Mutating a minibinder against ribosomal protein bL9

The target is bL9, a protein of the large ribosomal subunit, from Armatimonadota; the sequence used here may be a single domain of it. Its binding site consists mainly of beta strands and neighboring loops.

Target sequence: MKVILTRDVPKLGQDGDIVNVADGYARNYLFPRRLAVLAHGAALKQHQARLAREKERGAQALEEAKRQAEKLNGAELEIIVKTSPNSTRLFGSVTEADVAEQIQQKFGITVDKRKIGLVDPIRTTGRYEIGVRLHPEVRAQFVLYVLTEEQRAEREKERQAAASGETANAETAAAN

Starting binder, 65 residues: SREEREAFRIVAELVRKLKGERVRFFRFKDGFRFVLDYPDGSYIVIDVRRVRGLWSFRIEIFRRQ

This is the structural model for those sequences.
């Protein structure tokens, strides 16, 4: 007799397995205890279709997570904050929810905030290396800049100066 | 500098909040590191470095396996 297990049965199989058992074992042990149902006709076809859909759904989730990781890995995000004068301390904090919101806004990726590797809310300006788990087998790592407007402007000037190839230091070195 | 003292103080407050069984501190020319050990063999590394006028923070959690 073919049966579909509805629970894990030691030495026989796991929930969802199709196994062939003695008729008496099914009728006197498995069925009365709600451990299995008969695997025949439409019930068998429906069970097999369900397993196929679950396998396909799992594969699609994994591939989607890989695509999301390609967008996030090595990305740079910014959150602009306010601090006390002459201080790097935020008046408030930047949370996992705030970071998740920035990811959604920039990449259109919905991330469970509990999977963002932020040990504690961010309370000072700076550069943060942040990990996120998109799937049990897929992780991404990105950089978050938590900056005042002044710090962002200064960072942008440094990036522009580096791209333009400032030469003043070469002349100083030649003088030595 | 004032910024270095402020960054250190904020991280030190975080370290106290995380309540490690043992806390180790390392100072480098360009920053500092805390390592927080826990009874189950896990630990947290908080690495803080000066990078192009900003403090760069890396926090990693290691689970014992």
């Amino acid at each position: 007799m073919k049966v579909i297990l509805t629970r894990d049965v030691p030495k026989l199989g796991q929930d969802g397995d199709i196994v062939n058992v003695a008729d008496g074992y099914a009728r006197n042990y498995l069925f009365p205890r709600r451990l299995a149902v008969l695997a025949h006709g439409a019930a068998l076809k429906q069970h097999q279709a369900r397993l196929a859909r679950e396998k396909e759904r799992g594969a699609q989730a994994l591939e989607e997570a890989k695509r999301q990781a390609e967008k996030l890995n090595g990305a740079e995000l910014e959150i602009i904050v306010k601090t006390s004068p002459n201080s790097t301390r935020l008046f408030g904090s930047v949370t996992e929810a705030d970071v998740a919101e920035q990811i959604q806004q920039k990449f259109g990726i919905t991330v469970d905030k509990r999977k963002i590797g932020l040990v504690d809310p961010i309370r000072t300006t700076g550069r943060y290396e942040i990990g996120v788990r998109l799937h049990p087998e897929v992780r991404a790592q990105f950089v978050l800049y938590v900056l005042t407007e002044e710090q962002r402007a200064e960072r942008e000037k440094e990036r522009q100066a580096a791209a333009s190839g400032e030469t003043a230091n070469a002349e100083t070195a030649a003088a030595n | 500098s004032r910024e270095e003292r402020e960054a250190f103080r904020i991280v030190a407050e975080l370290v106290r909040k995380l309540k490690g069984e043992r806390v180790r501190f390392f100072r480098f020319k360009d920053g500092f590191r805390f390592v927080l050990d826990y009874p189950d063999g896990s630990y947290i590394v908080i690495d803080v470095r000066r990078v192009r006028g900003l403090w760069s923070f890396r926090i990693e959690i290691f689970r014992r396996q």

The binder meets this site chiefly through its first helix and fourth strand. All the complexes are computed models, and every outcome is a prediction, not a measurement. Each round mutates the best design so far, called the reference, and is compared with it.

Round 1. Does Leu14Met, in the binder's first helix, leave binding intact?

Prediction: Yes, and it improves it. Both side chains rest against target Asp120, so the contacts do not explain the gain, though the more flexible methionine may fit more easily. Leu14Met enters the reference.

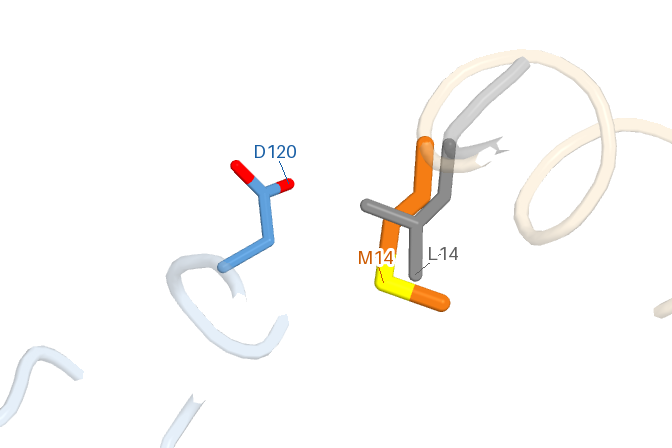
Leu14Met beside target Asp120, with the old side chain gray, the new one orange and target residues blue. In every panel, a dashed line is a polar contact in that particular model; a bond that most other predictions lack is treated as absent in the text.

Round 2. Is Trp55Gln/Ser56Glu/Phe57Glu, in the fourth strand, better, worse or a tie?

Prediction: Far worse. In the reference, binder Trp55 and Phe57 pair with the target backbone, Ser56 hydrogen-bonds to target Arg127, and the Phe57 ring lies against target Thr124 and Tyr128. The variant cannot be placed reliably on the target. Trading aromatic rings for polar groups may undo the strand pairing, but no single mutation can be blamed. The reference stays.

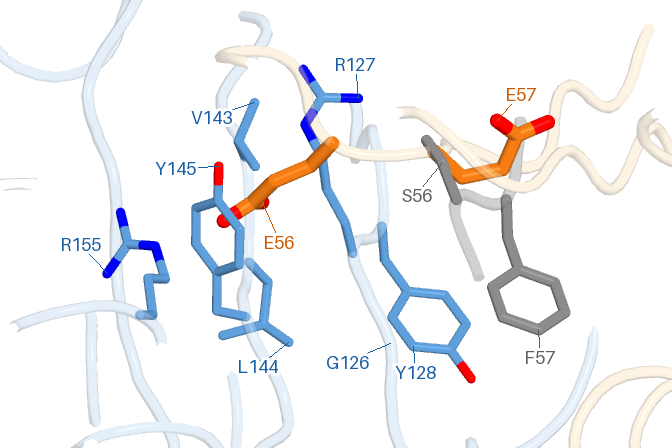
Phe57Glu and Ser56Glu laid onto the reference pose, near target Arg127, Tyr128 and Tyr145.

Round 3. Which label suits Arg2Gln/Lys17Asn/Ile61Met: beneficial, detrimental or neutral?

Prediction: Neutral. The binder's helix gives up Arg2's faint contact with target Asn86 and Lys17's salt bridge to target Asp120, while strand position 61 leaves target Val119. These contacts may be dispensable, or removing a positive charge near target Arg123 may offset their loss. The mutations are not kept.

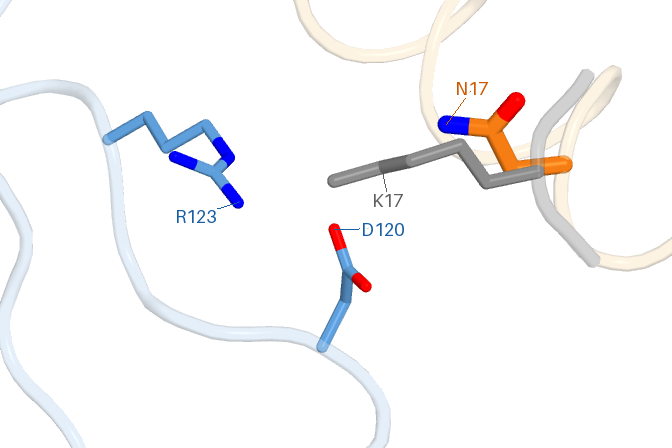
Lys17Asn with target Asp120 and Arg123.

Round 4. Would Phe57Asp, in the fourth strand, make the binder worse or better?

Prediction: Much worse. Phenylalanine covers target Thr124 and Tyr128 while its backbone bonds to target Arg127 and Glu129; with aspartate, no dependable binding arrangement emerges. A short, charged side chain is probably a poor substitute for that broad nonpolar surface. Phe57 stays.

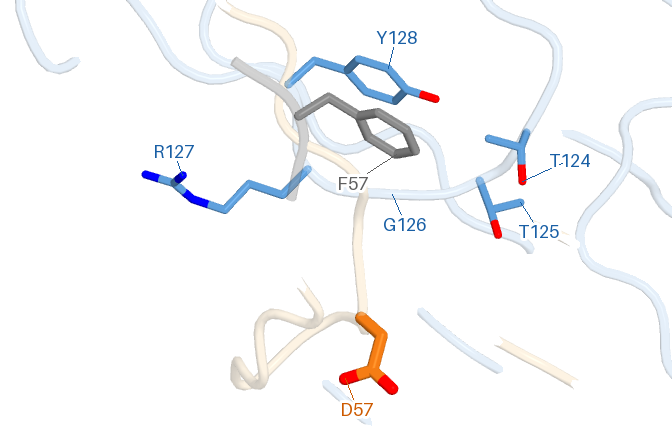
Phe57Asp laid onto the reference pose, beside target Thr124 through Tyr128.

Round 5. Does Trp55Glu, on the same strand, make the binder stickier?

Prediction: No, far less sticky. The binder's position on the target becomes uncertain. Trp55 bonds to target Arg127 through its backbone, which glutamate could also do, so the contacts leave the loss unexplained. Tryptophan may help hold the strand in shape, and it is retained.

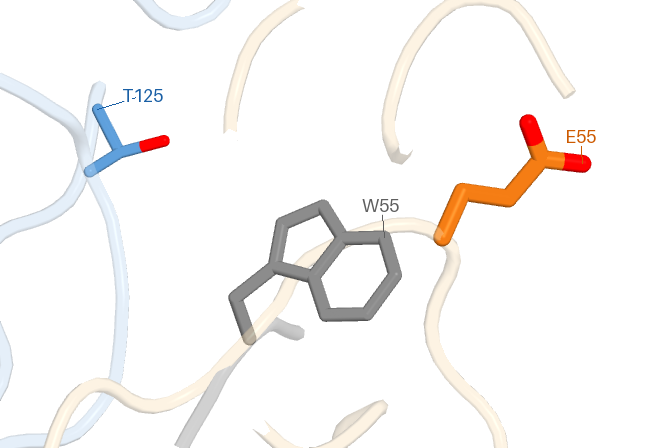
Trp55Glu laid onto the reference pose, near target Thr125.

Round 6. In which direction does Ile59Ala, further along that strand, push binding?

Prediction: Nowhere; it stays about level. Alanine still reaches target Val119, although binder Ile61 loses its own contact with that residue. Bulk at position 59 therefore seems optional. The reference is unchanged.

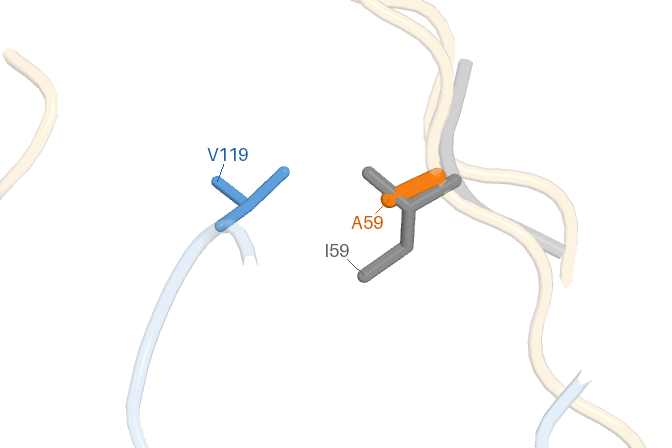
Ile59Ala with target Val119.

Round 7. Does Arg2Tyr/Glu6Ile/Ile44Leu/Phe57Ile leave binding intact?

Prediction: No, it impairs binding severely. The model finds no convincing placement. In the reference, binder Arg2 and third-strand Ile44 only graze target Asn86 and Val119, respectively, whereas Glu6 hydrogen-bonds to target Ser87 and Thr88. Isoleucine can supply neither Glu6's polar group nor Phe57's ring, but this round cannot separate the effects. All four mutations are dropped.

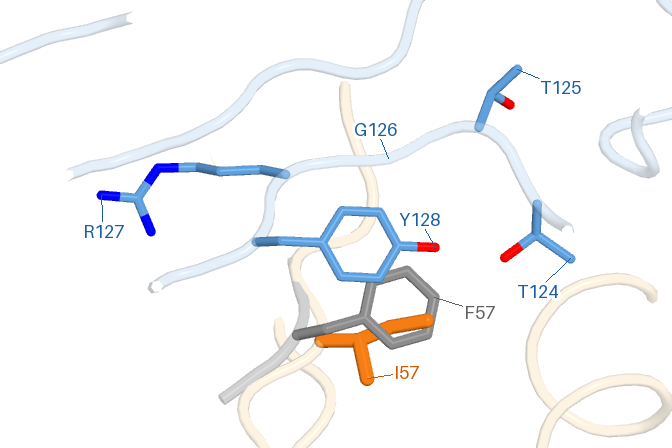
Phe57Ile beside target Thr124 through Tyr128.

Round 8. How does Arg58Phe, in the fourth strand, compare: better, worse or a tie?

Prediction: Worse. Either side chain sits against target Glu129. A positive arginine plausibly suits this acidic neighbor better than an uncharged ring does. The reference keeps Arg58.

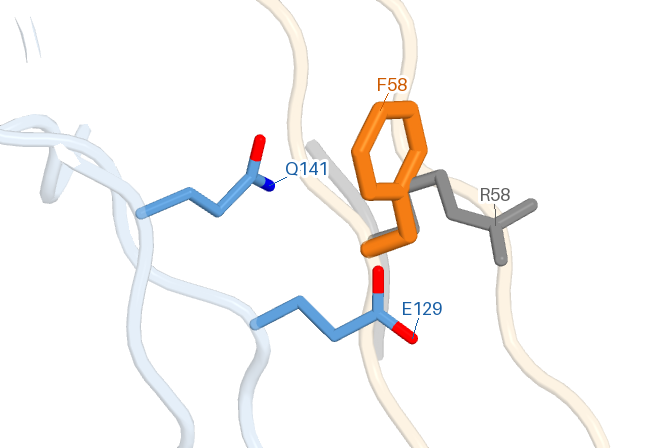
Arg58Phe with target Glu129 and Gln141.

Round 9. Is Phe57Ile alone beneficial, detrimental or neutral?

Prediction: Strongly detrimental. Isoleucine preserves the backbone bonds to target Arg127 and Glu129 and still meets Tyr128, but it no longer reaches Thr124. Being hydrophobic is apparently not enough here; the ring's length and flat shape seem to matter. Phe57 remains.

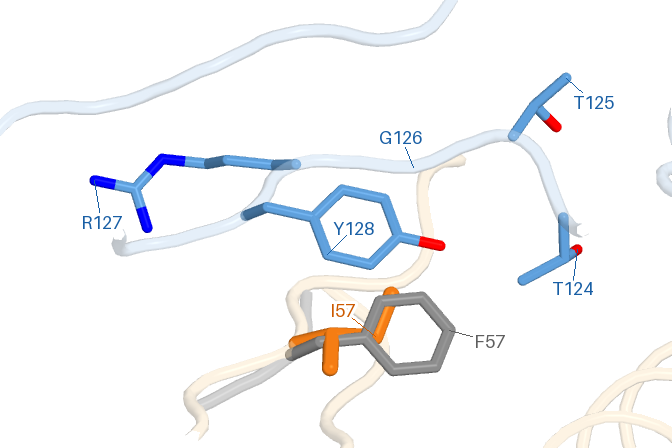
Phe57Ile with target Thr124, Arg127 and Tyr128.

Round 10. Would Glu6His/Glu13Trp/Trp55Asp make binding worse or better?

Prediction: Far worse. The variant has no well-defined position on the target. It replaces two helix glutamates: Glu6, which bonds to target Ser87 and Thr88, and Glu13, which forms a salt bridge with target Arg89. An acid at binder position 55 recalls round 5, though any of the three changes could contribute. None is kept.

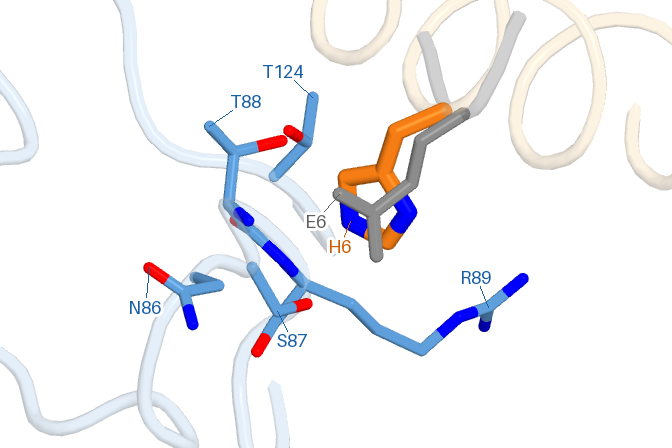
Glu6His laid onto the reference pose, near target Ser87, Thr88 and Arg89.

Round 11. Does Arg27Lys/Lys29Pro/Ser56Asn/Ile61Leu make the binder stickier?

Prediction: Yes, stickier. Binder Asn56 keeps serine's contacts with target Arg127 and adds a hydrogen bond to target Glu129, as suits an amide that can both donate and accept. Binder Leu61 now only brushes target Val119, and positions 27, in the first strand, and 29, in a loop, make no lasting target contact before or after. The added bond is a plausible cause, but it is not tested alone. All four mutations enter the reference.

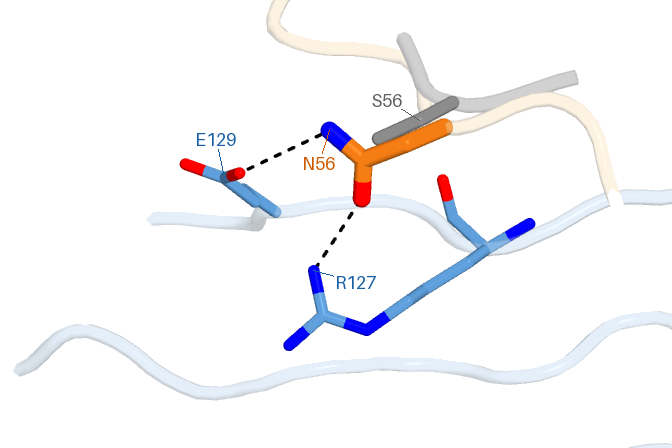
Ser56Asn with target Arg127 and Glu129.

Round 12. Which way does Glu60Ser, in the fourth strand, push binding?

Prediction: Downward. Glutamate has only a glancing contact with target Val119, and serine has no persistent one. That small difference hardly explains the decline, which may arise within the binder itself. Glu60 stays.

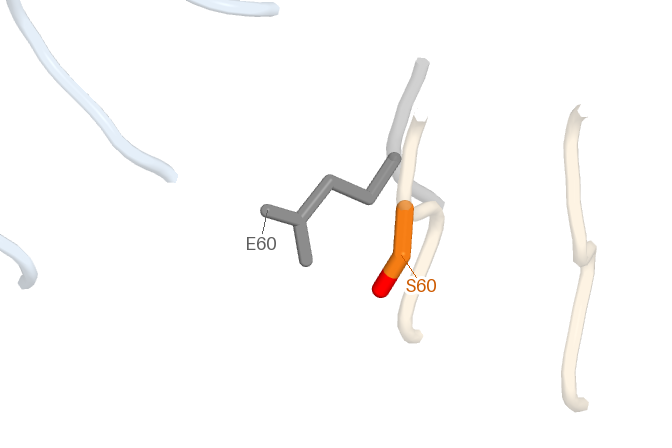
Glu60Ser, with no target residue close enough to be drawn.

Round 13. Does Lys17Arg/Gly20Ala/Pro29Lys leave binding intact?

Prediction: Yes, and binding improves. In the helix, Arg17 keeps the salt bridge to target Asp120 and now also leans against target Arg123. Flat arginine groups can stack despite their like charges, which may help here. Binder loop positions 20 and 29 make no steady contact with the target but could affect the fold, so the credit is unresolved. This becomes the reference, with the original Lys29 restored.

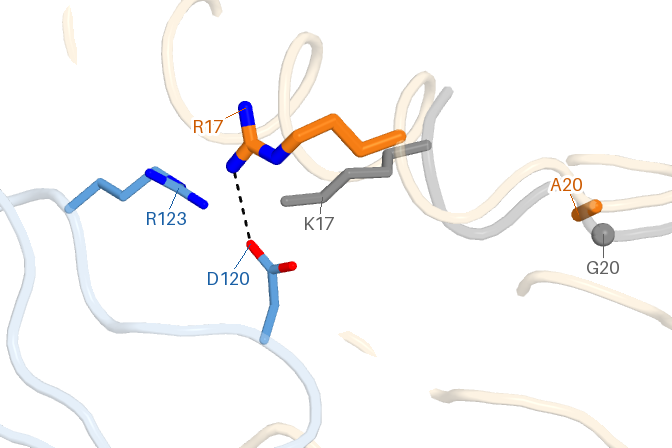
Lys17Arg and Gly20Ala with target Asp120 and Arg123.

Round 14. Is Met14Gln/Asn56Ser/Phe57Leu/Leu61Arg better, worse or a tie?

Prediction: Far worse. Binder Gln14 scarcely reaches target Asp120, Ser56 lacks the bond to target Glu129, and Leu57 misses target Thr124, while position 61 still skims target Val119. The whole binder shifts. Its Glu6 loses bonds to target Ser87 and Thr88, and its Arg17 nears the like-charged target Arg89. New contacts from binder Leu18 to target Asp120 and binder Val51 to target Arg127 evidently do not compensate. Leu57 resembles the isoleucine of round 9, but the blame may be shared. The reference stands.

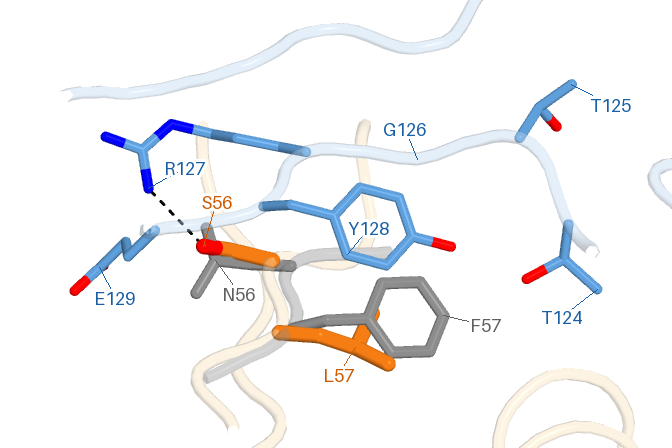
Phe57Leu and Asn56Ser beside target Thr124 through Glu129.

Round 15. Which label fits Arg2Glu, at the start of the helix: beneficial, detrimental or neutral?

Prediction: Neutral. Only a marginal contact with target Asn86 disappears. Tolerance of a reversed charge suggests that this position is peripheral. The mutation is not carried forward.

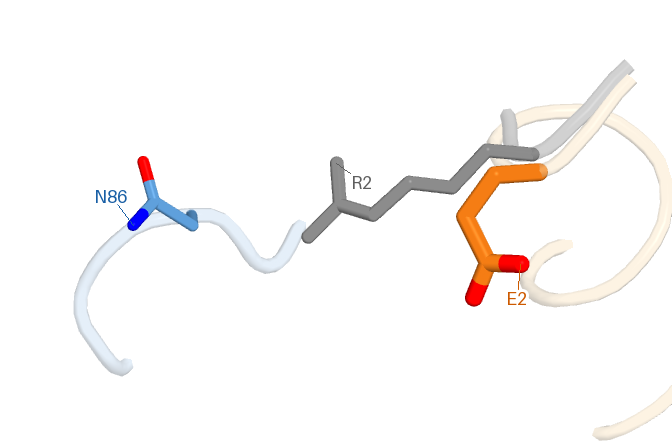
Arg2Glu with target Asn86.

Round 16. Would Ile10Leu, in the same helix, make the binder worse or better?

Prediction: Neither. Isoleucine contacts target Arg89 and Thr124, while leucine keeps only Arg89. Reaching Thr124 from this position appears optional. The reference keeps Ile10.

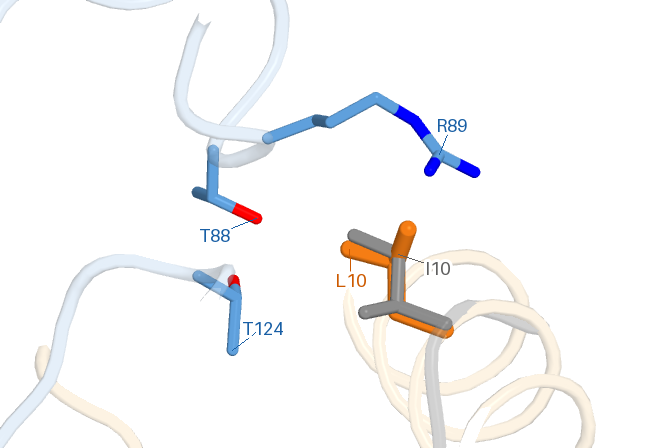
Ile10Leu with target Thr88, Arg89 and Thr124.

The best design overall is the reference from round 13, carrying Leu14Met/Lys17Arg/Gly20Ala/Arg27Lys/Ser56Asn/Ile61Leu. It is predicted to bind far better than the starting binder, and its interface is modeled with confidence.

Final sequence: SREEREAFRIVAEMVRRLKAERVRFFKFKDGFRFVLDYPDGSYIVIDVRRVRGLWNFRIELFRRQ

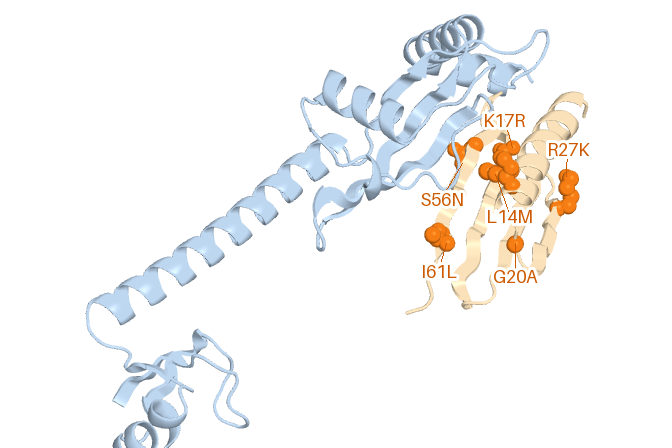
The final complex, with the target pale blue, the binder pale orange and side chains that differ from the start as orange spheres.

Against this target, the predictions favor a binder strand that pairs with the backbone of target Arg127 and Glu129, carrying tryptophan at 55 and phenylalanine at 57. Arg58 and Glu60 each outperform the one replacement tried, and Asn56 offers hydrogen bonds to both of those target residues. In the binder's helix, the favored design has Glu6 facing target Ser87 and Thr88, Glu13 facing target Arg89, and Met14 and Arg17 at target Asp120. Of the gains, only that of Met14 is isolated; Asn56 and Arg17 arrive with other mutations.

Binder position 2 tolerates changes of charge, and positions 10 and 59 accept the nonpolar substitutes tried. The changes to avoid most, by these predictions, are an acid at 55 and the loss of the ring at 57, even to another hydrophobic side chain.